The target is a DUF3291 domain-containing protein from Halobacteria, and the binder is a nanobody. Residues are numbered sequentially along each chain shown.

Target sequence: MDFAWKSFVEPDPQSELQGVVGYLHPLRYRTVPRVLWRTREIEAQLAESSGLIGYALRAKLPQKQFWAVAAWESDESLQTFVESNPHAEVRTALKREMEESWFQRFEVSGEEVPLDIDEALERV

Starting nanobody: DVQLVESGGGLVQPGGSLRLSCAASESTLSKYAIAWYRQGPGEQRELVAVIFSKGSINYADSVKGRFTISRDNAKNMVYLLMSNLRPEDTAVYYCNRLLREPWGQGTQVTVSS

Structure prediction before any mutation:
């Protein structure tokens, strides 16, 4: 189940942006509803975050797999989001419940937006 | 296509160590996120460790502090050093590009007294 790119800013094609791609795989199936609920909170935070260009999500519920990709104006704007609540609290709360979780940053240009999860995975 | 071949498996006593190797024939491994996975008897395949192209590393909680993934660019190899092995580490171990198919044959690790 892929959720379409949500655009907040149309970037200058020549601008240098900070991309991030992440993957979550819960240990237990009952954690899936919590990930879904917490994702709604994080989407609200994203919508108010300075420097966000856009993001996309993917979920495979039977497999307990979740992906996210986002583009940010700078590393600083991404870091501010990561360190702010609710994202910071959700990360801490869910860390022990994951079989696998990681996020990786990469450089992109404005012309590469919208980002695709599969293409982002090739960059890391 | 990147063709990866696992090696280094074997029989070892609990508390022992093994080093697994992941080799590619035609591609430079340093360009890719390379992961070790394992699949025990009757279990689903699970991620054990990943080394990303820029050098960051992530481990499954079940192996943190016991396993070490590393990359040797001169030899174009990725390794998994497994220490303090336990019977529950018994599995077929696979290396692959992160989240990619198809899988190789794997290498069997058996931890038994």
């Amino acid at each position: 189940m892929d959720f379409a790119w949500k655009s907040f800013v149309e970037p200058d094609p020549q601008s240098e942006l900070q991309g991030v791609v992440g993957y979550l795989h819960p240990l237990r199936y009952r954690t899936v509803p919590r990930v879904l609920w917490r994702t709604r909170e994080i989407e609200a935070q994203l919508a108010e975050s300075s420097g966000l260009i856009g993001y996309a999500l993917r979920a495979k519920l039977p497999q307990k797999q979740f992906w996210a990709v986002a583009a940010w104006e700078s590393d600083e704007s991404l870091q501010t989001f990561v360190e702010s609540n609710p994202h910071a609290e959700v990360r801490t709360a869910l860390k022990r419940e994951m079989e696998e979780s990681w996020f990786q940053r990469f450089e992109v240009s404005g012309e590469e937006v919208p980002l695709d999860i599969d293409e982002a995975l090739e960059r890391v | 296509d990147v063709q990866l071949v696992e090696s280094g498996g074997g029989l070892v006593q609990p508390g022992g160590s093994l080093r697994l190797s992941c080799a590619a024939s035609e591609s430079t491994l340093s360009k890719y996120a390379i992961a070790w996975y394992r699949q025990g008897p009757g279990e689903q395949r699970e991620l054990v460790a990943v080394i990303f192209s820029k050098g960051s590393i992530n481990y499954a909680d079940s192996v943190k502090g016991r396993f070490t993934i590393s990359r040797d660019n001169a030899k174009n190899m990725v390794y998994l050093l497994m220490s303090n092995l336990r019977p529950e580490d018994t599995a077929v171990y696979y290396c692959n590009r992160l989240l990619r198919e198809p899988w190789g044959q794997g290498t069997q690790v058996t931890v038994s007294s």

Every structure here is modelled and every change in binding is computed from such models, so read each effect as a prediction and not as a measurement.

## Mutant 1: N58S and L99F

This mutant changes two binder residues: Asn58 in CDR2 becomes Ser, and Leu99 in CDR3 becomes Phe. Compared with the starting design, its predicted affinity rises by a large margin.

In the start, the side chain of Asn58 hydrogen-bonds to the backbone of target Ser101, while Leu99 packs against target Tyr23 alone. After the change, Ser58 hydrogen-bonds to target Glu100 and rests on target Trp102. Phe99 keeps Tyr23 and adds target Trp67, Trp102 and Leu121. The backbone of binder Ala60 also gains a hydrogen bond to Glu100. A likely reason is that an aromatic ring suits a patch lined with other aromatic side chains, but the two replacements arrive together and their shares can't be separated. Both carry forward into the running best.

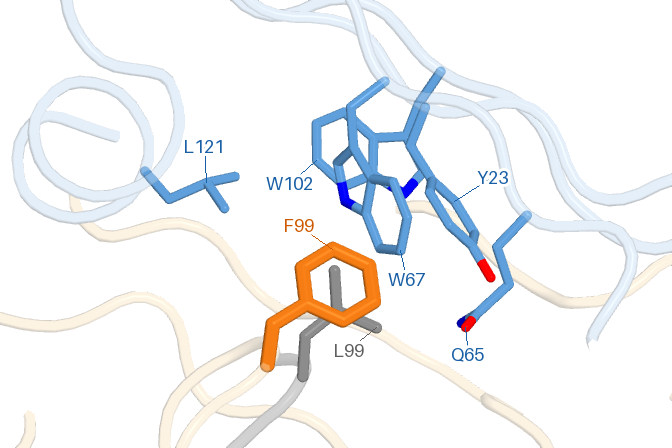
L99F in the binder, with target residues Tyr23, Gln65, Trp67, Trp102 and Leu121. In every panel, a dashed line is a polar contact in that particular model; the text follows the consensus of the predictions, so the two can differ.

## Mutant 2: S53V and F99Y

Here Ser53 in CDR2 becomes Val, and the new Phe99 becomes Tyr. The mutant scores far below the running best in silico.

Ser53 is bound to the target's final residue, Val124, in two ways: a hydrogen bond between the two backbones, and another from the serine side chain to the Val124 backbone. Val53 keeps the first, loses the second and packs on the Val124 side chain instead. Tyr99 makes only slight contact with target Tyr23, Trp67 and Leu121, and no longer reaches Trp102. Binder Leu47 also loses its packing on Tyr23. Tyr is Phe plus a polar hydroxyl, which may sit poorly in this largely apolar patch, though the pair doesn't show which replacement costs more. The running best stays as it was.

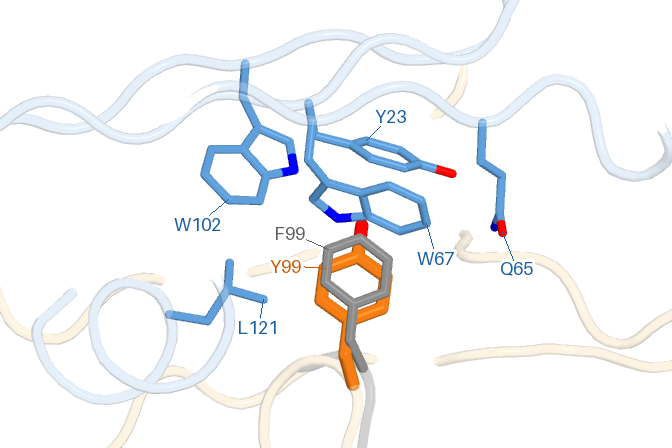
F99Y in the binder, with target residues Tyr23, Gln65, Trp67, Trp102 and Leu121.

## Mutant 3: F99S

A single replacement puts Ser at position 99 of CDR3. It is expected to reduce affinity sharply.

In the running best, Phe99 packs on target Tyr23, Trp67, Trp102 and Leu121. With Ser there, the model can't place the residue reliably, so there are no new contacts to read. The inference rests on chemistry: serine is small and polar, and has no ring to offer these four neighbours. Because nothing else changes, the predicted loss belongs to this replacement alone. Phe99 is kept.

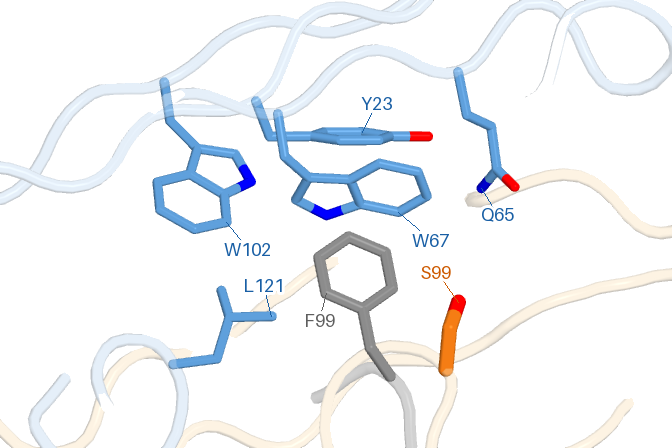
F99S in the binder, with target residues Tyr23, Gln65, Trp67, Trp102 and Leu121.

## Mutant 4: F52Y and Y59K

Both replacements are in CDR2: Phe52 becomes Tyr, and Tyr59 becomes Lys. The mutant underperforms the running best by a wide margin in silico.

Phe52 packs on target Trp102, Gln104 and Val124. Tyr59 sits at the edge, lightly touching target Glu99 and Glu100. Neither new side chain is positioned with confidence. On charge alone, a lysine near two glutamates might look attractive, yet the mutant as a whole gains nothing from it. The added hydroxyl on Tyr52 may be unwelcome where Phe52 makes apolar contact, but the double change leaves that unproven. The running best is unchanged.

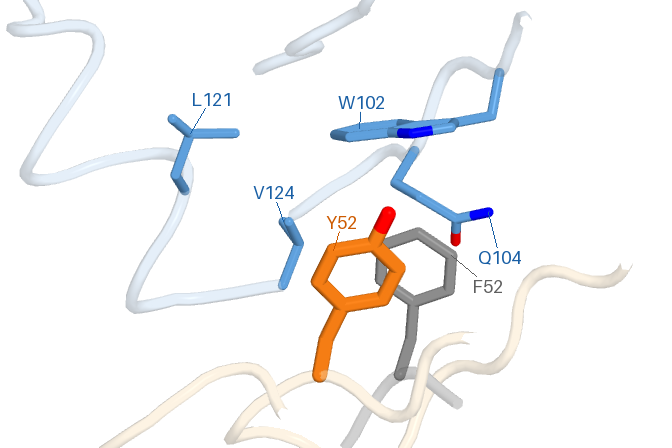
F52Y in the binder, with target residues Trp102, Gln104, Leu121 and Val124.

## Mutant 5: S53I and L98M

Ser53 in CDR2 becomes Ile, and Leu98 in CDR3 becomes Met. The modelled interaction gets much weaker than in the running best.

Ser53 gives up both of its hydrogen bonds to target Val124, and Ile53 settles on no lasting partner. Leu98 had packed on target Trp102; Met98 also finds no stable contact. The damage extends further, with binder Leu47 leaving target Tyr23, Asp61 leaving Glu99 and Phe99 leaving Trp102. Isoleucine can't form the side-chain hydrogen bond that serine makes, which probably contributes, but the effect of L98M can't be told apart from it. Neither replacement is carried forward.

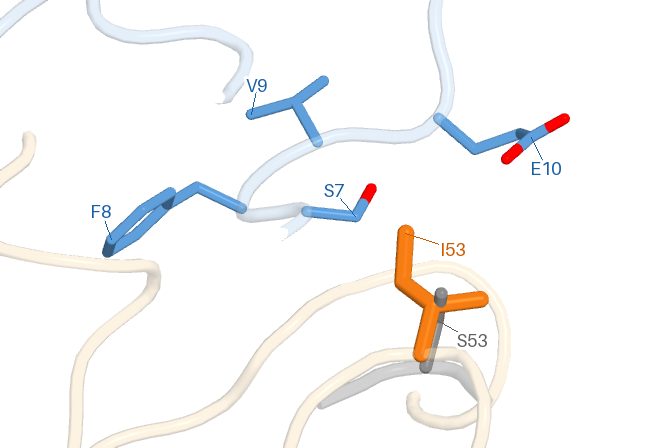
S53I in the binder, with the old binder laid onto the new pose and target residues Ser7, Phe8, Val9 and Glu10 drawn.

## Mutant 6: F52L

Phe52 in CDR2 becomes Leu, with no other change. Predicted affinity falls steeply relative to the running best.

The phenylalanine packs on target Trp102, Gln104 and Val124. The modelled position of Leu52 is too uncertain to say which of these contacts survive. Leucine is still apolar, so greasiness alone doesn't seem to be enough; the likelier loss is the aromatic ring beside Trp102. As a single replacement, this ties the predicted drop directly to position 52, and Phe52 stays.

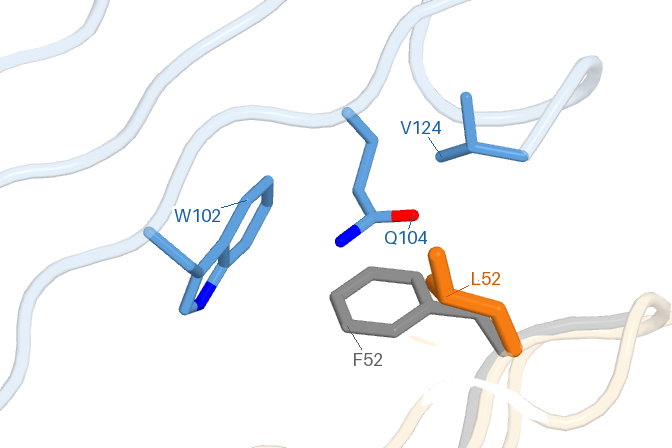
F52L in the binder, laid onto the earlier design's pose, with target residues Trp102, Gln104 and Val124.

## Mutant 7: S58Y

Ser58, in CDR2, is replaced by Tyr. The mutant scores far below the running best.

The local contacts alone would not suggest this. Ser58 hydrogen-bonds to target Glu100 and packs on Trp102. Tyr58 packs on both of those residues and adds a side-chain hydrogen bond to the backbone of Ser101. The losses lie nearby: binder Leu47 no longer packs on target Tyr23, and Ala60 gives up both its packing on Glu99 and its backbone hydrogen bond to Glu100. One reading is that the bulk of tyrosine disturbs its neighbours more than its own contacts repay. Ser58 remains in the running best.

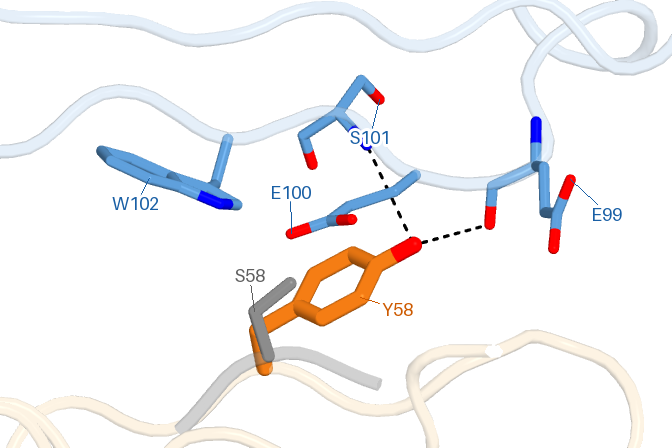
S58Y in the binder, with target residues Glu99, Glu100, Ser101 and Trp102.

## Mutant 8: A33L

In CDR1, Ala33 becomes Leu. This replacement is expected to reduce affinity by a large amount.

Ala33 is hardly a contact residue at all; it only grazes target Val124. Leu33 has no trustworthy placement in the model, so the new contacts can't be described. Leucine is considerably larger than alanine, and a plausible inference is that this spot has little room for the extra size. The running best keeps Ala33.

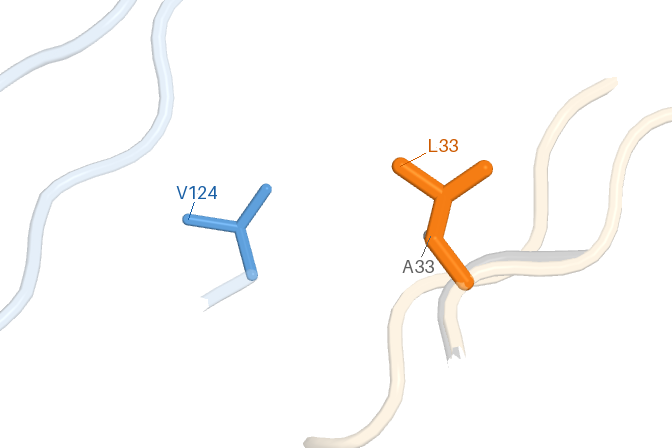
A33L in the binder, laid onto the earlier design's pose, with target residue Val124.

## Mutant 9: A33V and S53F

Ala33 in CDR1 becomes Val, and Ser53 in CDR2 becomes Phe. Again measured against the running best, the pair does far worse in silico.

Val33 makes light contact with target Leu121 as well as Val124, a small extension of what Ala33 had. Phe53 keeps the backbone-to-backbone hydrogen bond with Val124 and packs on target Arg123 and Val124, but the hydrogen bond from the serine side chain is gone. So the mutant gains apolar contact and still loses predicted affinity. Both new side chains are bulkier than the old ones, which may be the common problem, although neither has been tested here alone. The running best doesn't change.

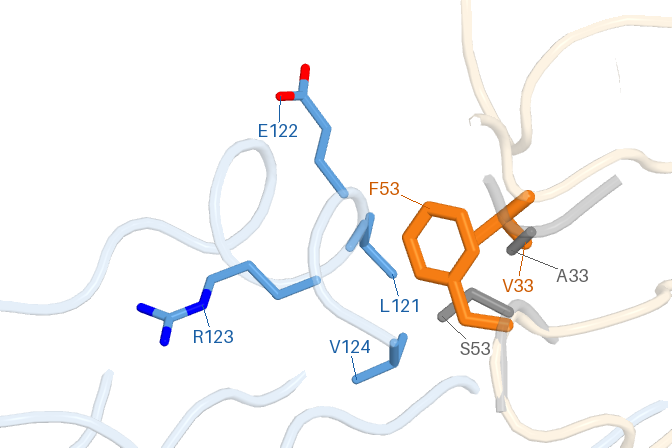
S53F and A33V in the binder, with target residues Leu121, Glu122, Arg123 and Val124.

## Mutant 10: K54G and F99G

Lys54 in CDR2 and Phe99 in CDR3 both become Gly. The modelled interaction gets much weaker.

Lys54 only brushes target Arg105, Phe106 and Val124, and Gly54 keeps just a trace of contact with Val124. At position 99 the change is greater: Phe99 touches four target residues, while Gly99 has no lasting contact. Ser58 gains a side-chain hydrogen bond to the backbone of target Ser101, but Leu47 loses Tyr23 and Arg97 loses its salt bridge with target Glu122. Glycine has no side chain to fill the space left by the ring, a likely cause, with some doubt because K54G comes along. Lys54 and Phe99 are retained.

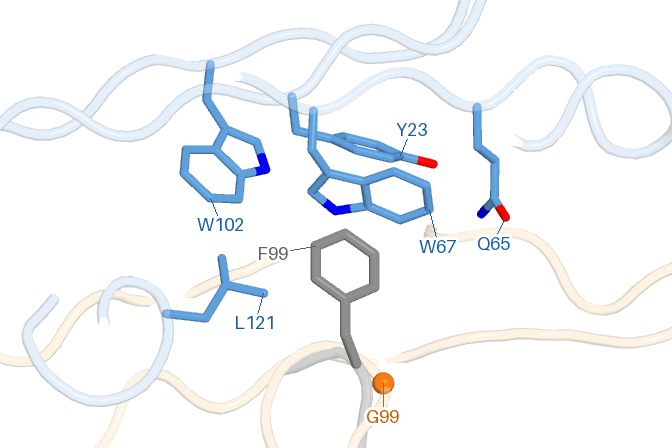
F99G in the binder, with target residues Tyr23, Gln65, Trp67, Trp102 and Leu121.

## Mutant 11: S58D and F99W

Ser58 in CDR2 becomes Asp, and Phe99 in CDR3 becomes Trp. Predicted affinity falls far below that of the running best.

Neither new residue is modelled with confidence, so the contacts can't settle the matter. What is at stake is clear: Ser58's hydrogen bond to target Glu100 and packing on Trp102, and Phe99's contacts with Tyr23, Trp67, Trp102 and Leu121. Aspartate would bring a negative charge towards the negative Glu100, which could plausibly repel. Whether the larger ring of tryptophan is harmful by itself remains open. The running best stands.

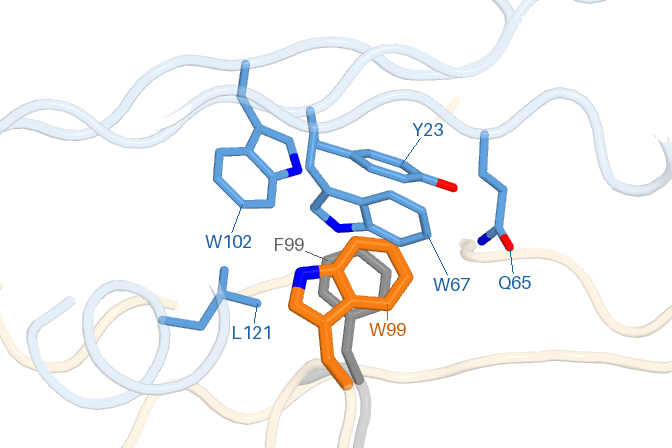
F99W in the binder, laid onto the earlier design's pose, with target residues Tyr23, Gln65, Trp67, Trp102 and Leu121.

## Mutant 12: S58L

Ser58 alone is replaced, this time by Leu. The mutant underperforms in silico, and by a lot.

Leu58 still packs on target Trp102, but the hydrogen bond to Glu100 disappears, as expected for a side chain with no polar group. Neighbouring binder residues suffer too: Leu47 loses Tyr23, and Ala60 loses its packing on Glu99 and its backbone hydrogen bond to Glu100. Apolar contact with Trp102 evidently doesn't make up for these losses in the prediction. Ser58 is kept.

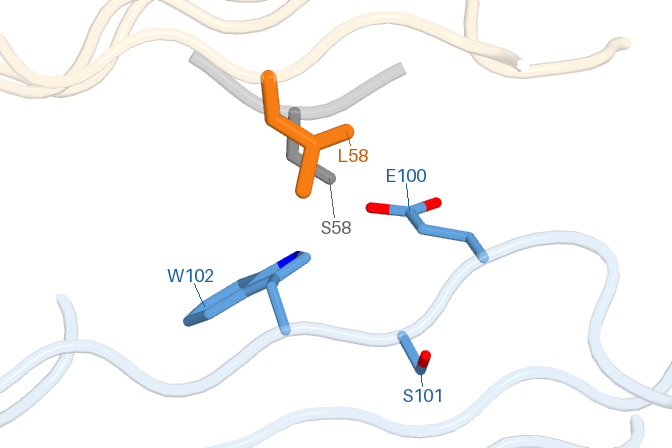
S58L in the binder, with target residues Glu100, Ser101 and Trp102.

## Mutant 13: F52Y and F99L

Phe52 in CDR2 becomes Tyr, and Phe99 in CDR3 returns to the Leu of the starting design. Against the running best, this mutant scores much lower.

Both phenylalanines border target Trp102; Phe52 also packs on Gln104 and Val124, and Phe99 on Tyr23, Trp67 and Leu121. The replacements have no reliable modelled positions. Leucine is apolar but lacks the aromatic ring, a reasonable explanation for part of the drop, though the pairing hides how much comes from each site. Both phenylalanines stay.

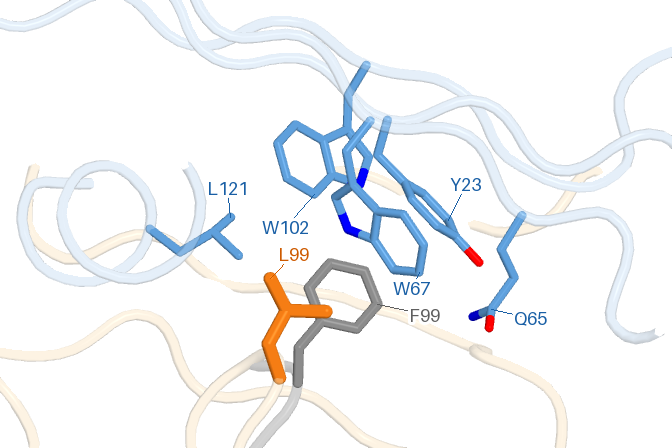
F99L in the binder, laid onto the earlier design's pose, with target residues Tyr23, Gln65, Trp67, Trp102 and Leu121.

## Mutant 14: Y32N and F99P

Tyr32 in CDR1 becomes Asn, and Phe99 in CDR3 becomes Pro. The pair is expected to reduce affinity heavily.

Tyr32 has only a faint contact with target Glu122, whereas Phe99 has its full set of four packing partners. The model is unsure of both Asn32 and Pro99. Proline, like the other non-aromatic residues, has no ring of the kind that packs on Tyr23 and Trp67, so its arrival is a likely source of trouble, but Y32N can't be cleared. The running best is untouched.

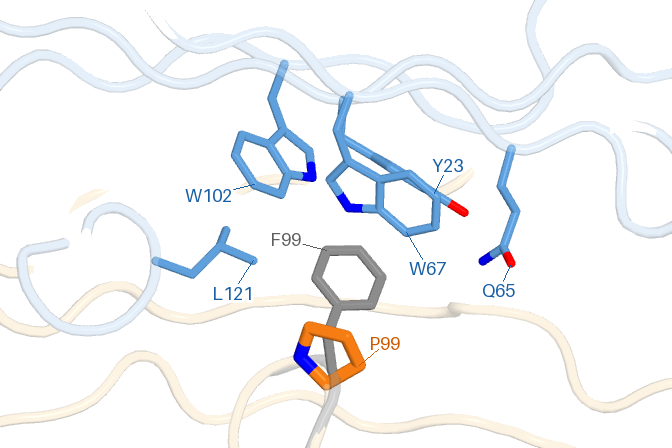
F99P in the binder, laid onto the earlier design's pose, with target residues Tyr23, Gln65, Trp67, Trp102 and Leu121.

## Mutant 15: S56N

Ser56 in CDR2 becomes Asn. This single replacement outperforms the running best in silico, a plain gain though smaller in degree than a large one.

The direct contact looks the same before and after: Ser56 hydrogen-bonds to target Gln104, and so does Asn56. Differences appear elsewhere. Binder Gln44 gains a side-chain hydrogen bond to the backbone of target Gln63, and Leu98 now also packs on Leu121. On the other side, Phe99 loses its contact with Trp102, and binder Asp61 comes close to the like-charged Glu99. Both residues at position 56 are polar, which suits Gln104, but the contacts don't clearly explain why Asn is predicted to be better. S56N joins N58S and L99F in the running best.

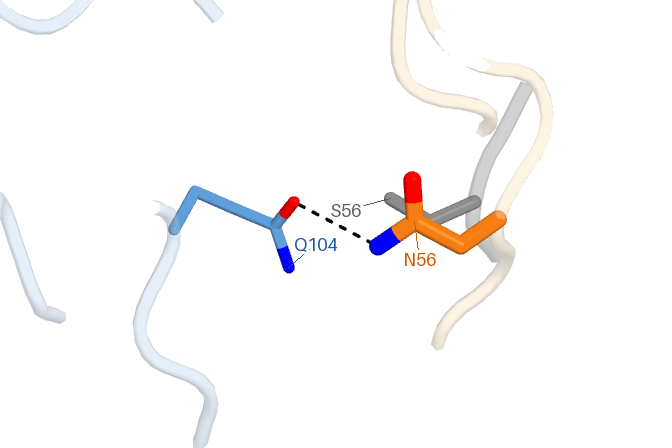
S56N in the binder, with target residue Gln104.

## Mutant 16: A33M

Ala33 in CDR1 becomes Met. Predicted affinity drops far below the new running best.

As before, Ala33 does no more than graze target Val124, and Met33 isn't placed with confidence. Methionine is long and much larger than alanine, so limited space is again the simplest inference. No other replacement is present to share the blame. Ala33 stays.

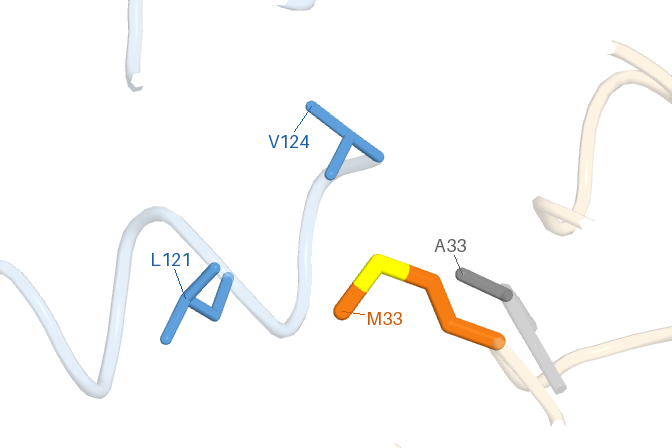
A33M in the binder, with target residues Leu121 and Val124.

## Mutant 17: S53D and R100K

Ser53 in CDR2 becomes Asp, and Arg100 in CDR3 becomes Lys. The mutant falls far short of the running best in silico.

Ser53 holds its two hydrogen bonds to target Val124, and Arg100 packs on target Glu122 and forms a salt bridge with it. Neither Asp53 nor Lys100 has a dependable modelled position. Lysine keeps the positive charge, so loss of charge at position 100 can't be the explanation; beyond that, the two effects can't be separated. Neither replacement is adopted.

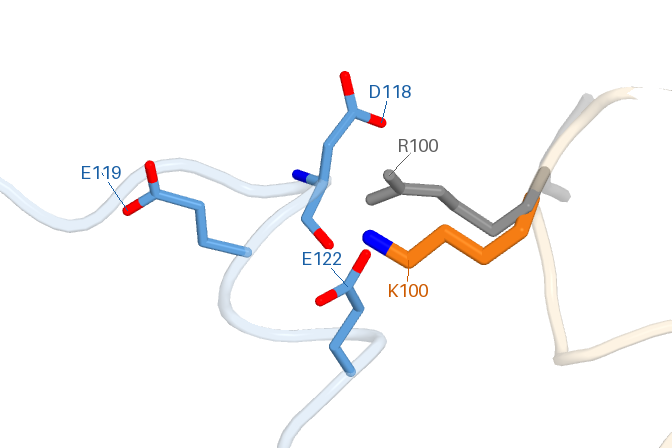
R100K in the binder, laid onto the earlier design's pose, with target residues Asp118, Glu119 and Glu122.

## The overall best and what this target wants

The overall best is the mutant 15 design, which carries N58S, L99F and S56N and is predicted to bind far better than the start.

Final nanobody: DVQLVESGGGLVQPGGSLRLSCAASESTLSKYAIAWYRQGPGEQRELVAVIFSKGNISYADSVKGRFTISRDNAKNMVYLLMSNLRPEDTAVYYCNRLFREPWGQGTQVTVSS

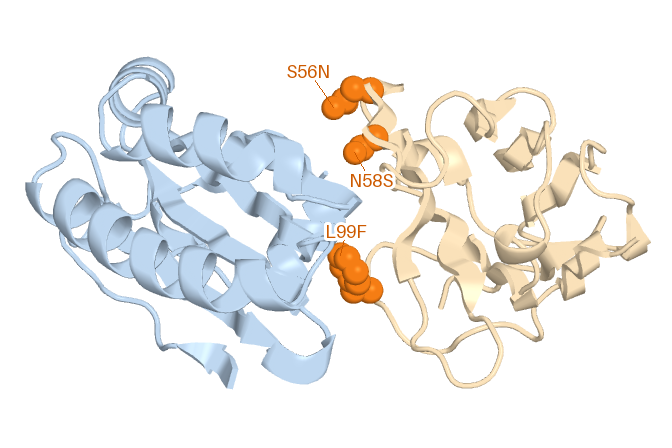
The whole final complex, with the target in pale blue, the binder in pale orange and the side chains that differ from the start as orange spheres.

The predictions favor a binder that sets aromatic rings against the target's apolar patch. Position 99 wants Phe, which packs on Tyr23, Trp67 and Leu121 in the final model. Ser fails there on its own; Tyr, Trp, Leu, Gly and Pro fail only in company with other replacements, so their individual costs are less certain. Position 52 also wants Phe, against Trp102, Gln104 and Val124. Leu alone is predicted to be much worse, and Tyr fares badly in two pairs.

Around Glu99 and Glu100, the predictions favor small side chains. Ser58 hydrogen-bonds to Glu100, while the bulkier Tyr and Leu each fail alone; Asp fails as part of a pair. Beside it, Ala60 and Ser62 reach these glutamates closely. Position 56 wants a polar residue for Gln104, with Asn preferred to Ser for reasons the contacts leave unclear.

At Val124, Ser53 is best left alone: Val, Ile, Phe and Asp all accompany large predicted losses, though never by themselves. Ala33 should stay small, since Leu and Met are each predicted to be harmful alone. At Glu122, Arg97 and Arg100 supply matching positive charge, and replacing Arg100 with Lys is a doubtful move, tested only alongside S53D.

What to avoid, then, is added bulk at positions 33 and 58, and the loss of the aromatic ring at 52 or 99. A new contact is not proof of improvement: several mutants gain one and are still predicted to bind far less well.